# Reshaping a nanobody against a DUF2004 domain

The surface that the nanobody covered on this DUF2004 domain-containing protein ran from a loop near the N-terminus, along a helix, and onto a neighboring loop and strand. It mixed hydrophobic side chains with polar ones, several of them acidic.

Target sequence: MINNLSIVENIEEAETQALHFGLDVTGMDPDSVIMKVNEYIVLNAITKPVPETNSIQIELSDILTLRNEITDFIAEYRVLNILAGESKRYIVLCKLEDEHNDSYDLLFYVLDDNNNLELLTADEWPDVEKLYEEQV

Starting nanobody: EVQLVESGGGLVQAGESLRLSCAASGSVEDILFMGWYRQPPGKQREGVAAINPPGGKEYAESVKGRFAISKANAKNTVYLQMNSLRPEDTAVYYCKVATTEGDYWGQGTQVTVSS

Co-folded model of the target and the binder:
Amino acid sequence: MINNLSIVENIEEAETQALHFGLDVTGMDPDSVIMKVNEYIVLNAITKPVPETNSIQIELSDILTLRNEITDFIAEYRVLNILAGESKRYIVLCKLEDEHNDSYDLLFYVLDDNNNLELLTADEWPDVEKLYEEQV
Amino acid sequence: EVQLVESGGGLVQAGESLRLSCAASGSVEDILFMGWYRQPPGKQREGVAAINPPGGKEYAESVKGRFAISKANAKNTVYLQMNSLRPEDTAVYYCKVATTEGDYWGQGTQVTVSS
């Protein structure tokens, strides 16, 4: 399954996506909400490895080459964790070029049975945060 | 409506430099990012460099340290400085401006690097 994120064009779409992803837009004017949601979508729109192969198993510490479906940029990411929830698996990535920095962003995704990456929904975050903390 | 005009392409020898320019016409609102993409012969178009409104930059691994993206906000213009060019940099280079209303693309400019 391919991750089909799309830029939102109006406040109704933006509020719907903010609620869906768990983005806090409290007190923001409509244009700012639209920009925040679209900046989030652009940053997080990575998908399955390039080139795509159905035989590739994703394992801890792998380096994945992923395409951002909005920007078409291709970059390398390190698999830091694979988290097993009750019905879903989650993957934690960092951009490979950042992995030796004192700090770097962690990217969290649902990993489906076809190795597609999908953004977490608001409802998924509490479980994922708990699973991640247990891996310490 | 935004129209993009690219310039600066050409034929050069390996090791030389080129600077691409892309000027956007009209009122450009709600820009998400601006960037350069390239399509090598017989290959898919790929991202080369992008810059966002605060000035954050991203580069393809193959061009890091050799290419530099910049912008001139007052002129609605984005630049790509390409140093230490290699034959594998040969491609049609396209400017892109992504906005909340949609993406705008230039017509492309040919860059050919001979060995």

Residues are numbered sequentially along each chain, not by an antibody scheme. Every structure and binding outcome here was computed, and nothing was tested at the bench.

In the starting model, the binder's CDR1 lay against target Ile7, Met35, Asn38, Val42 and Thr71, while CDR2 covered Phe73 and CDR3 touched Ile34. From the binder's framework, Tyr37 hydrogen-bonded to the backbone of target Thr71, and Lys64 paired with target Glu97. Each candidate carried one or more swaps in the binder and was compared with the parent, the best design up to that point.

## Glu58 to Gln

Swapping Glu58 to Gln in CDR2 gave a poorer predicted binder. The glutamate had rested on target Phe73 and formed a salt bridge with Lys95, whereas the candidate could not be placed with confidence. Glutamine is similar in size but neutral, so the lost charge pairing may have been responsible.

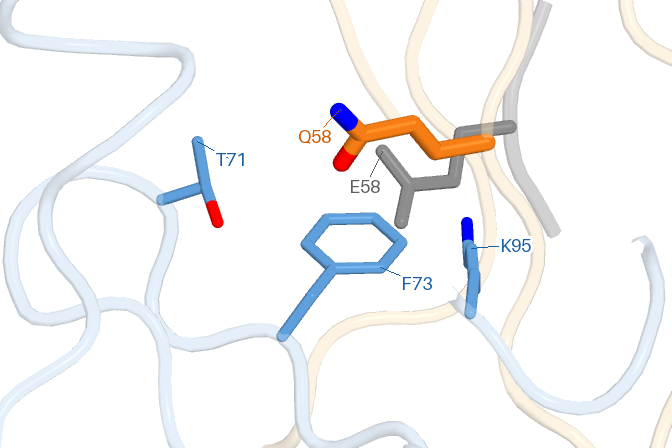
Glu58 to Gln near Thr71, Phe73 and Lys95, with the old side chain gray, the new one orange and target residues blue. Dashes in these pictures mark polar contacts in a single prediction; a bond that most other predictions lack is treated as absent in the text.

## Ala50 to Phe

Changing Ala50 to Phe, also in CDR2, made a poorer predicted binder. Alanine's methyl group had sat against target Phe73, and with a ring in its place no reliable pose emerged. There was probably too little room.

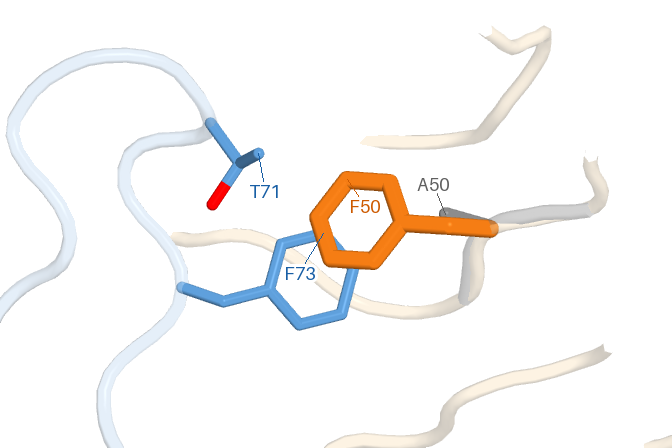
Ala50 to Phe, laid onto the parent's pose near target Thr71 and Phe73.

## Asp30 to Arg

With Asp30 to Arg in CDR1, the candidate was a far better predicted binder. Arginine kept the aspartate's contact with target Met35 and added a salt bridge to target Asp31. A long, positive side chain plausibly suited this acidic spot better than another carboxylate. This candidate became the parent.

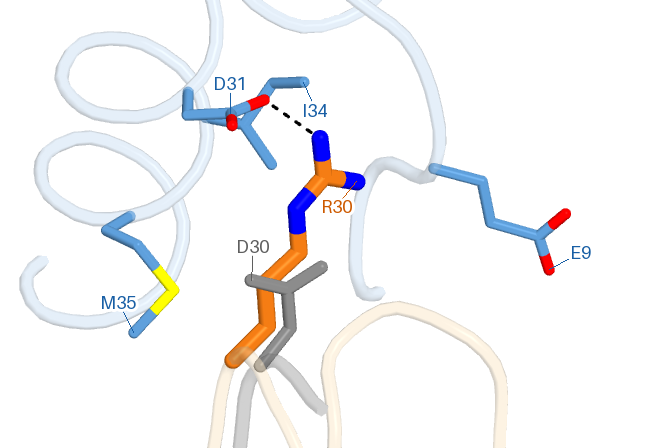
Asp30 to Arg beside target Glu9, Asp31, Ile34 and Met35.

## Phe33 to Gln

The CDR1 swap Phe33 to Gln produced a far poorer predicted binder. The ring had leaned on target Thr71, and without it the pose became uncertain. A flexible, polar amide was probably a weak substitute for a broad nonpolar face.

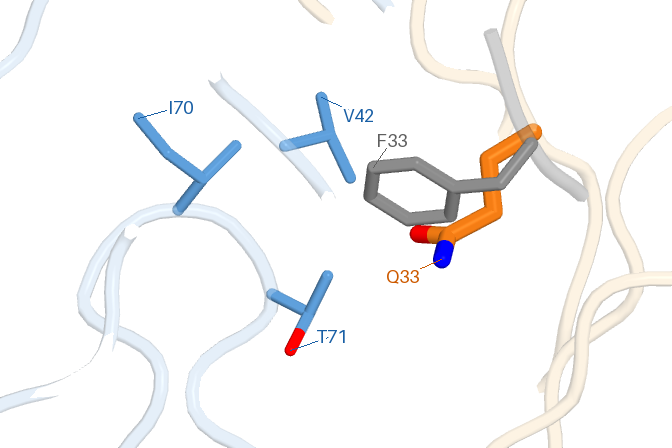
Phe33 to Gln, laid onto the parent's pose near target Val42, Ile70 and Thr71.

## Phe33 to Val

Phe33 to Val also yielded a far poorer predicted binder, again without a trustworthy pose. Valine is hydrophobic but short, suggesting that nonpolar character alone could not replace the ring against target Thr71.

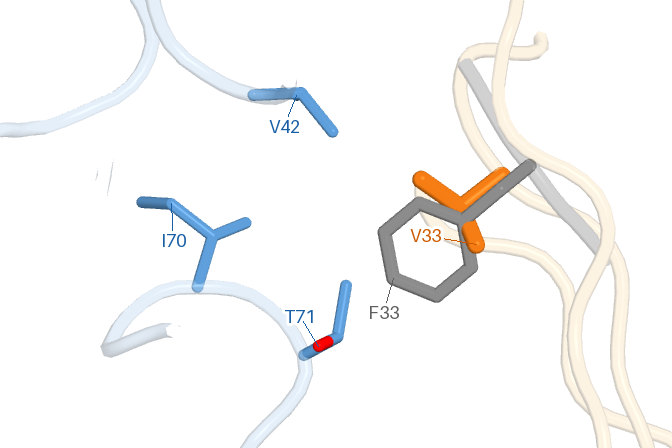
Phe33 to Val near target Val42, Ile70 and Thr71.

## Thr100 to Met

In CDR3, Thr100 to Met gave a poorer predicted binder. Threonine had touched target Ile34, while methionine reached both Ile34 and Met35, and binder Lys64 gained packing against target Glu97. The contacts did not explain the decline, a reminder that touching more of a target need not help.

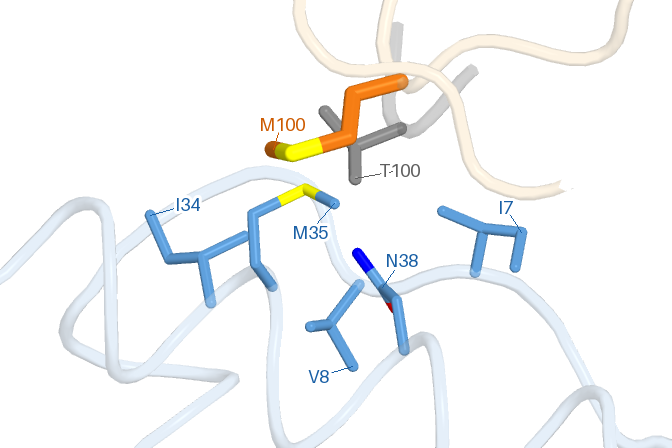
Thr100 to Met among target Ile7, Val8, Ile34, Met35 and Asn38.

## Tyr59 to Trp and Thr100 to Tyr

Combining Tyr59 to Trp in CDR2 with Thr100 to Tyr made a far poorer predicted binder. Tyr59 had grazed target Phe73, and tryptophan only grazed Phe73 and Lys95. Tyr100 stayed on target Ile34. Elsewhere, binder Arg30 gained a hydrogen bond to the backbone of target Glu9, but both it and binder Leu32 lost contact with target Met35. The added bulk may have displaced CDR1, though neither swap could be blamed alone.

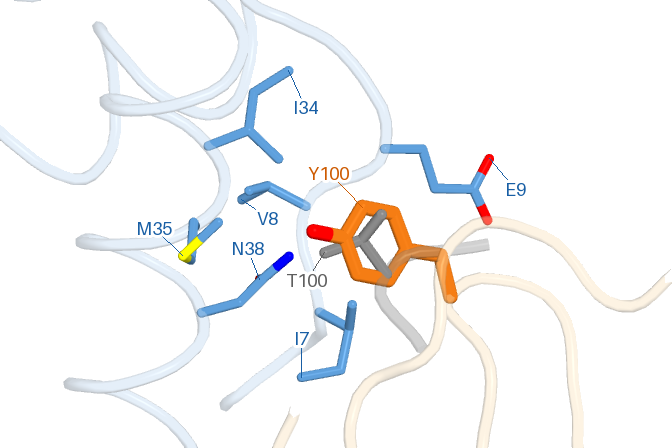
Thr100 to Tyr among target Ile7, Val8, Glu9, Ile34, Met35 and Asn38.

## Ile31 to Arg

A far poorer predicted binder resulted from Ile31 to Arg in CDR1. Isoleucine had only brushed target Met35, yet the candidate had no dependable pose. So light a contact hardly accounted for this, and the isoleucine may instead have supported the loop's shape.

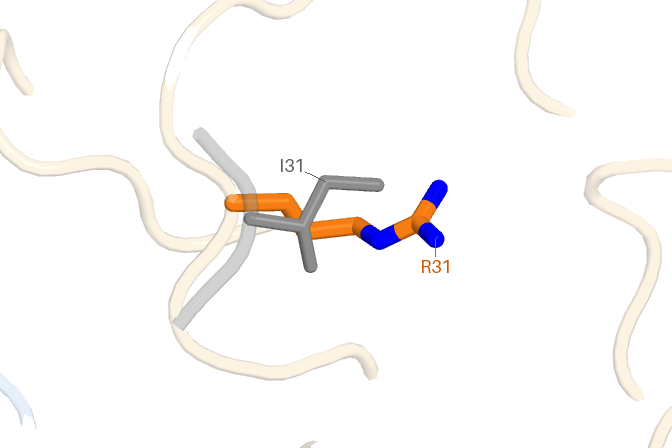
Ile31 to Arg, laid onto the parent's pose, with no target residue close enough to draw.

## Phe33 to Ile

Phe33 to Ile left a far poorer predicted binder that could not be positioned reliably. Although larger than valine, isoleucine still lacks the flat face that had met target Thr71. Together with the glutamine and valine candidates, this pointed to a need for the ring's size or shape.

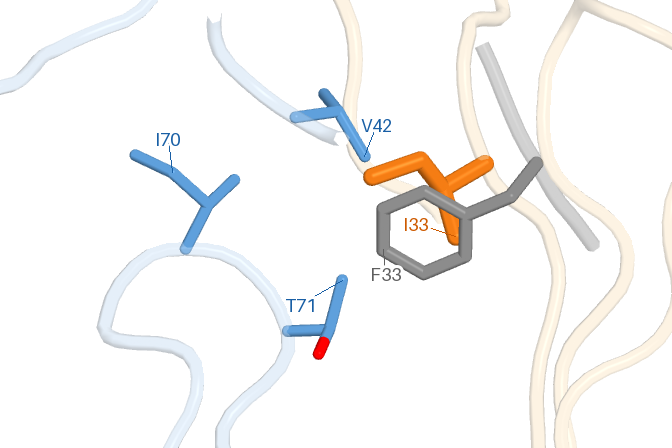
Phe33 to Ile near target Val42, Ile70 and Thr71.

## Tyr59 to Gln

After Tyr59 to Gln, the candidate was about as good a predicted binder as the parent, which was retained. Glutamine skimmed target Phe73, as tyrosine had, and also Glu97. This ring apparently contributed little at the edge of the interface.

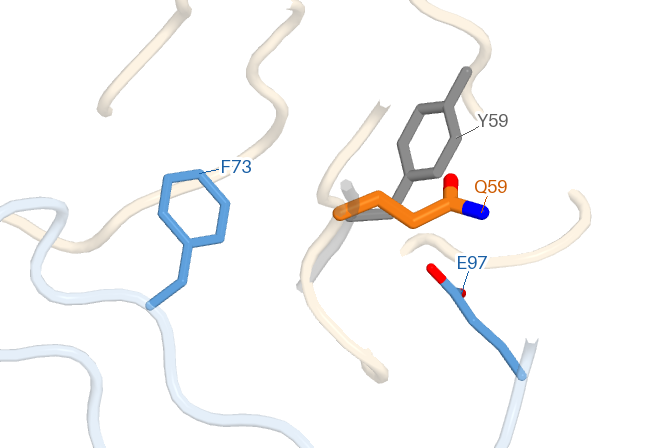
Tyr59 to Gln near target Phe73 and Glu97.

## Tyr59 to Met

Tyr59 to Met gave a comparable predicted binder and was not kept. Methionine preserved the faint touch on target Phe73, while binder Arg30 lost its packing on target Met35 at no evident cost. Position 59 seemed to accept polar and nonpolar side chains alike.

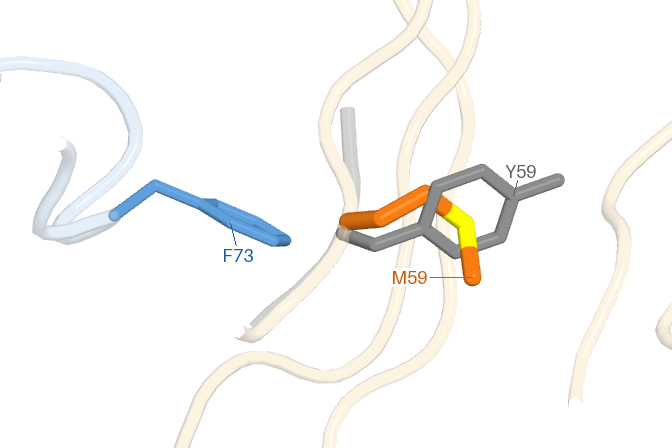
Tyr59 to Met near target Phe73.

## Tyr59 to Leu and Glu101 to Arg

Pairing Tyr59 to Leu with Glu101 to Arg in CDR3 produced a better predicted binder. Leucine gave up the light touch on target Phe73, and position 101 made no consistent contact before or after, so direct contacts offered no explanation. A more positive binder may have suited the acidic target, but neither swap was tested alone. Both passed into the new parent.

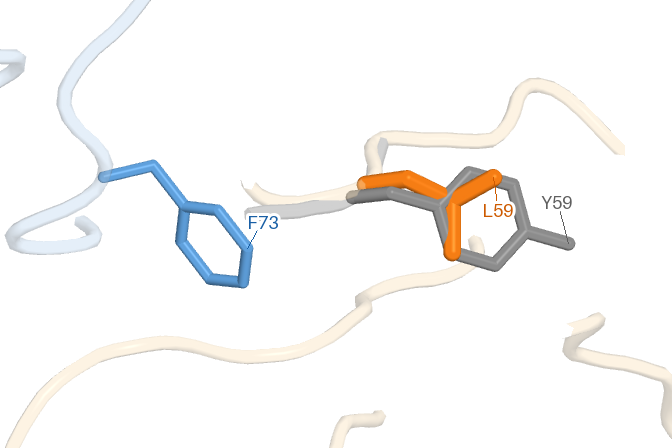
Tyr59 to Leu near target Phe73.

## Phe33 to Tyr and Glu58 to Asp

The candidate carrying Phe33 to Tyr and Glu58 to Asp was a poorer predicted binder. Tyrosine kept the ring's contacts with target Val42 and Thr71. Aspartate kept the packing on target Phe73 and the salt bridge to Lys95, but now lay close to the like-charged Glu97. Either that repulsion or tyrosine's added hydroxyl could have been the cost.

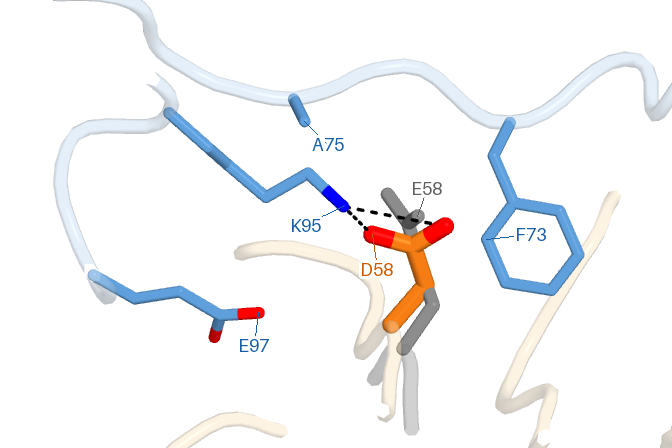
Glu58 to Asp among target Phe73, Ala75, Lys95 and Glu97.

## Gly56 to Val

Gly56 to Val in CDR2 made neither a better nor a poorer predicted binder, so glycine stayed. Neither residue engaged the target consistently, and the added side chain seemingly had nothing to pack against.

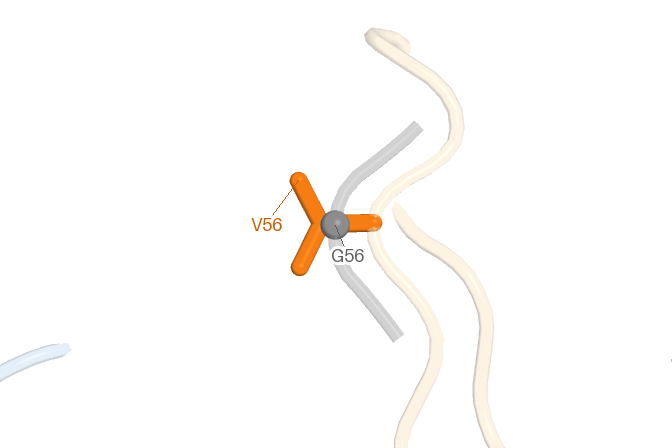
Gly56 to Val, with no target residue close enough to draw.

## Arg30 to Asn

Swapping Arg30 to Asn gave a far poorer predicted binder. Asparagine still touched target Met35, but the salt bridge to Asp31 was gone. Since aspartate had also touched Met35, arginine's advantage most likely came from its charge and reach.

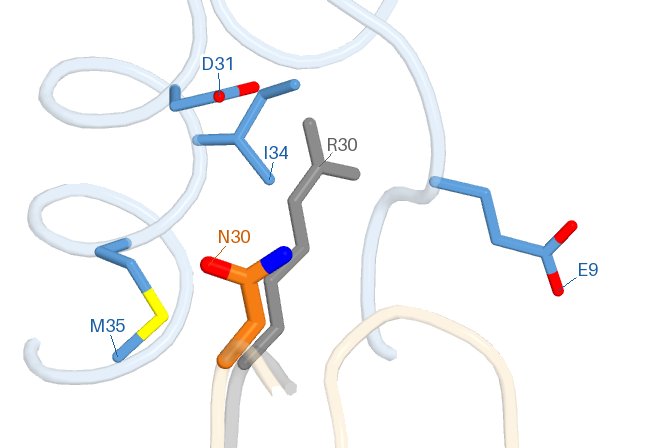
Arg30 to Asn beside target Glu9, Asp31, Ile34 and Met35.

## Asn52 to Thr

With Asn52 to Thr in CDR2, the candidate was a better predicted binder. Asparagine had made no lasting contact, whereas threonine hydrogen-bonded to target Glu39 and packed against both it and Leu43. Its hydroxyl and methyl groups appeared well matched to this pair of acidic and nonpolar helix residues.

The surrounding loop also engaged. Binder Pro54 settled against target Met35 and Glu39, and the backbone of binder Gly56 hydrogen-bonded to Glu39, while binder Arg30 and Leu32 let go of Met35. This candidate became the parent.

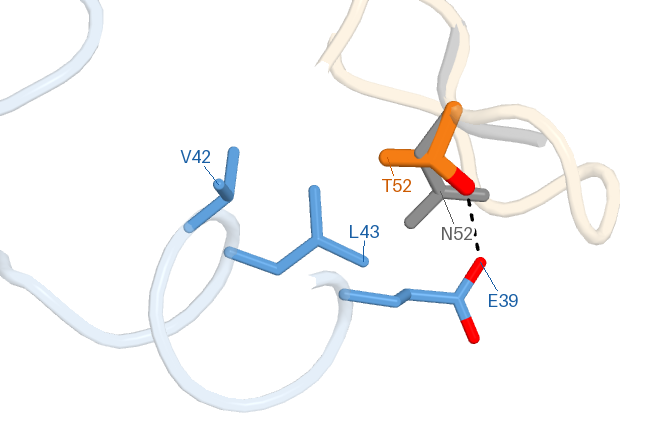
Asn52 to Thr near target Glu39, Val42 and Leu43, with the old binder laid onto the new pose.

## Thr100 to Ile

Thr100 to Ile yielded an essentially equivalent predicted binder and was not adopted. In this parent, threonine lay against target Ile7 and Glu9, and isoleucine did the same. Both are branched close to the backbone, which may have made them interchangeable here.

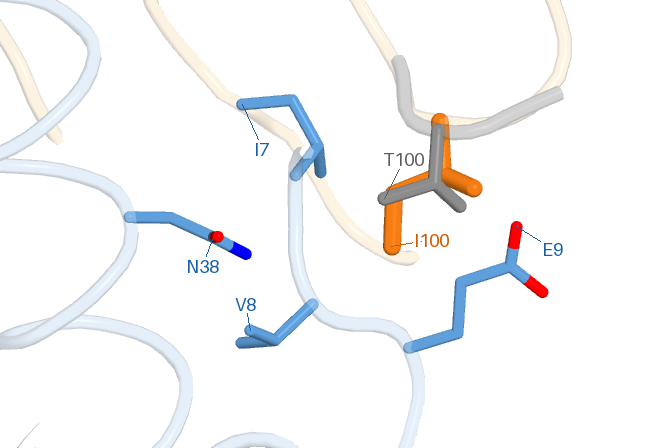
Thr100 to Ile near target Ile7, Val8, Glu9 and Asn38.

## The resulting design

The best design carried Asp30 to Arg, Asn52 to Thr, Tyr59 to Leu and Glu101 to Arg. It was a far better predicted binder than the starting nanobody, and its interface was modelled with confidence.

Final nanobody: EVQLVESGGGLVQAGESLRLSCAASGSVERILFMGWYRQPPGKQREGVAAITPPGGKELAESVKGRFAISKANAKNTVYLQMNSLRPEDTAVYYCKVATTRGDYWGQGTQVTVSS

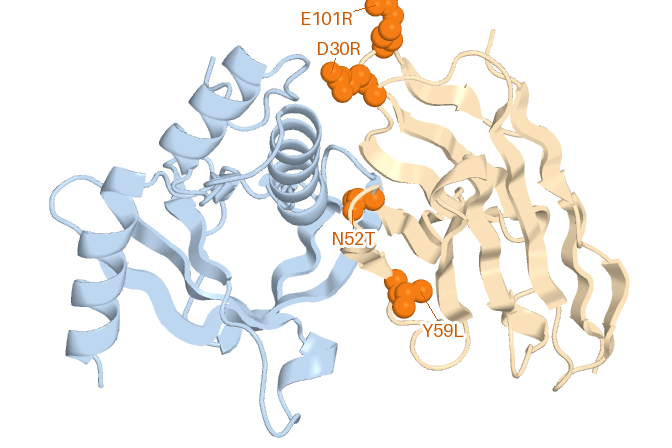
The whole final complex, with the target pale blue, the binder pale orange and side chains that differ from the start as orange spheres.

## What this target wants from a binder

Along the target's helix, the predictions favored a long, positive side chain at binder position 30 to pair with Asp31, and threonine at 52 to meet Glu39 and Leu43. Binder Pro53 and Pro54 covered target Met35, and binder Leu32 rested on target Ile7 and Asn38.

Around target Val42, Thr71 and Phe73, they favored phenylalanine at binder position 33, a small residue at 50 and glutamate at 58, which in the final model hydrogen-bonded to Thr71 rather than pairing with Lys95. The framework contributed Tyr37's hydrogen bond to the target's Thr71 backbone and Lys64's salt bridges to target Glu97 and Asp98, though neither position was varied. Binder positions 56 and 59 looked tolerant, and Leu59 and Arg101 were favored only as a pair.

The predictions argued against giving up the ring at 33, the charge at 58 or the arginine at 30, and against bulk at 50 or arginine at 31. At 100, they preferred threonine to methionine and treated isoleucine as its equal.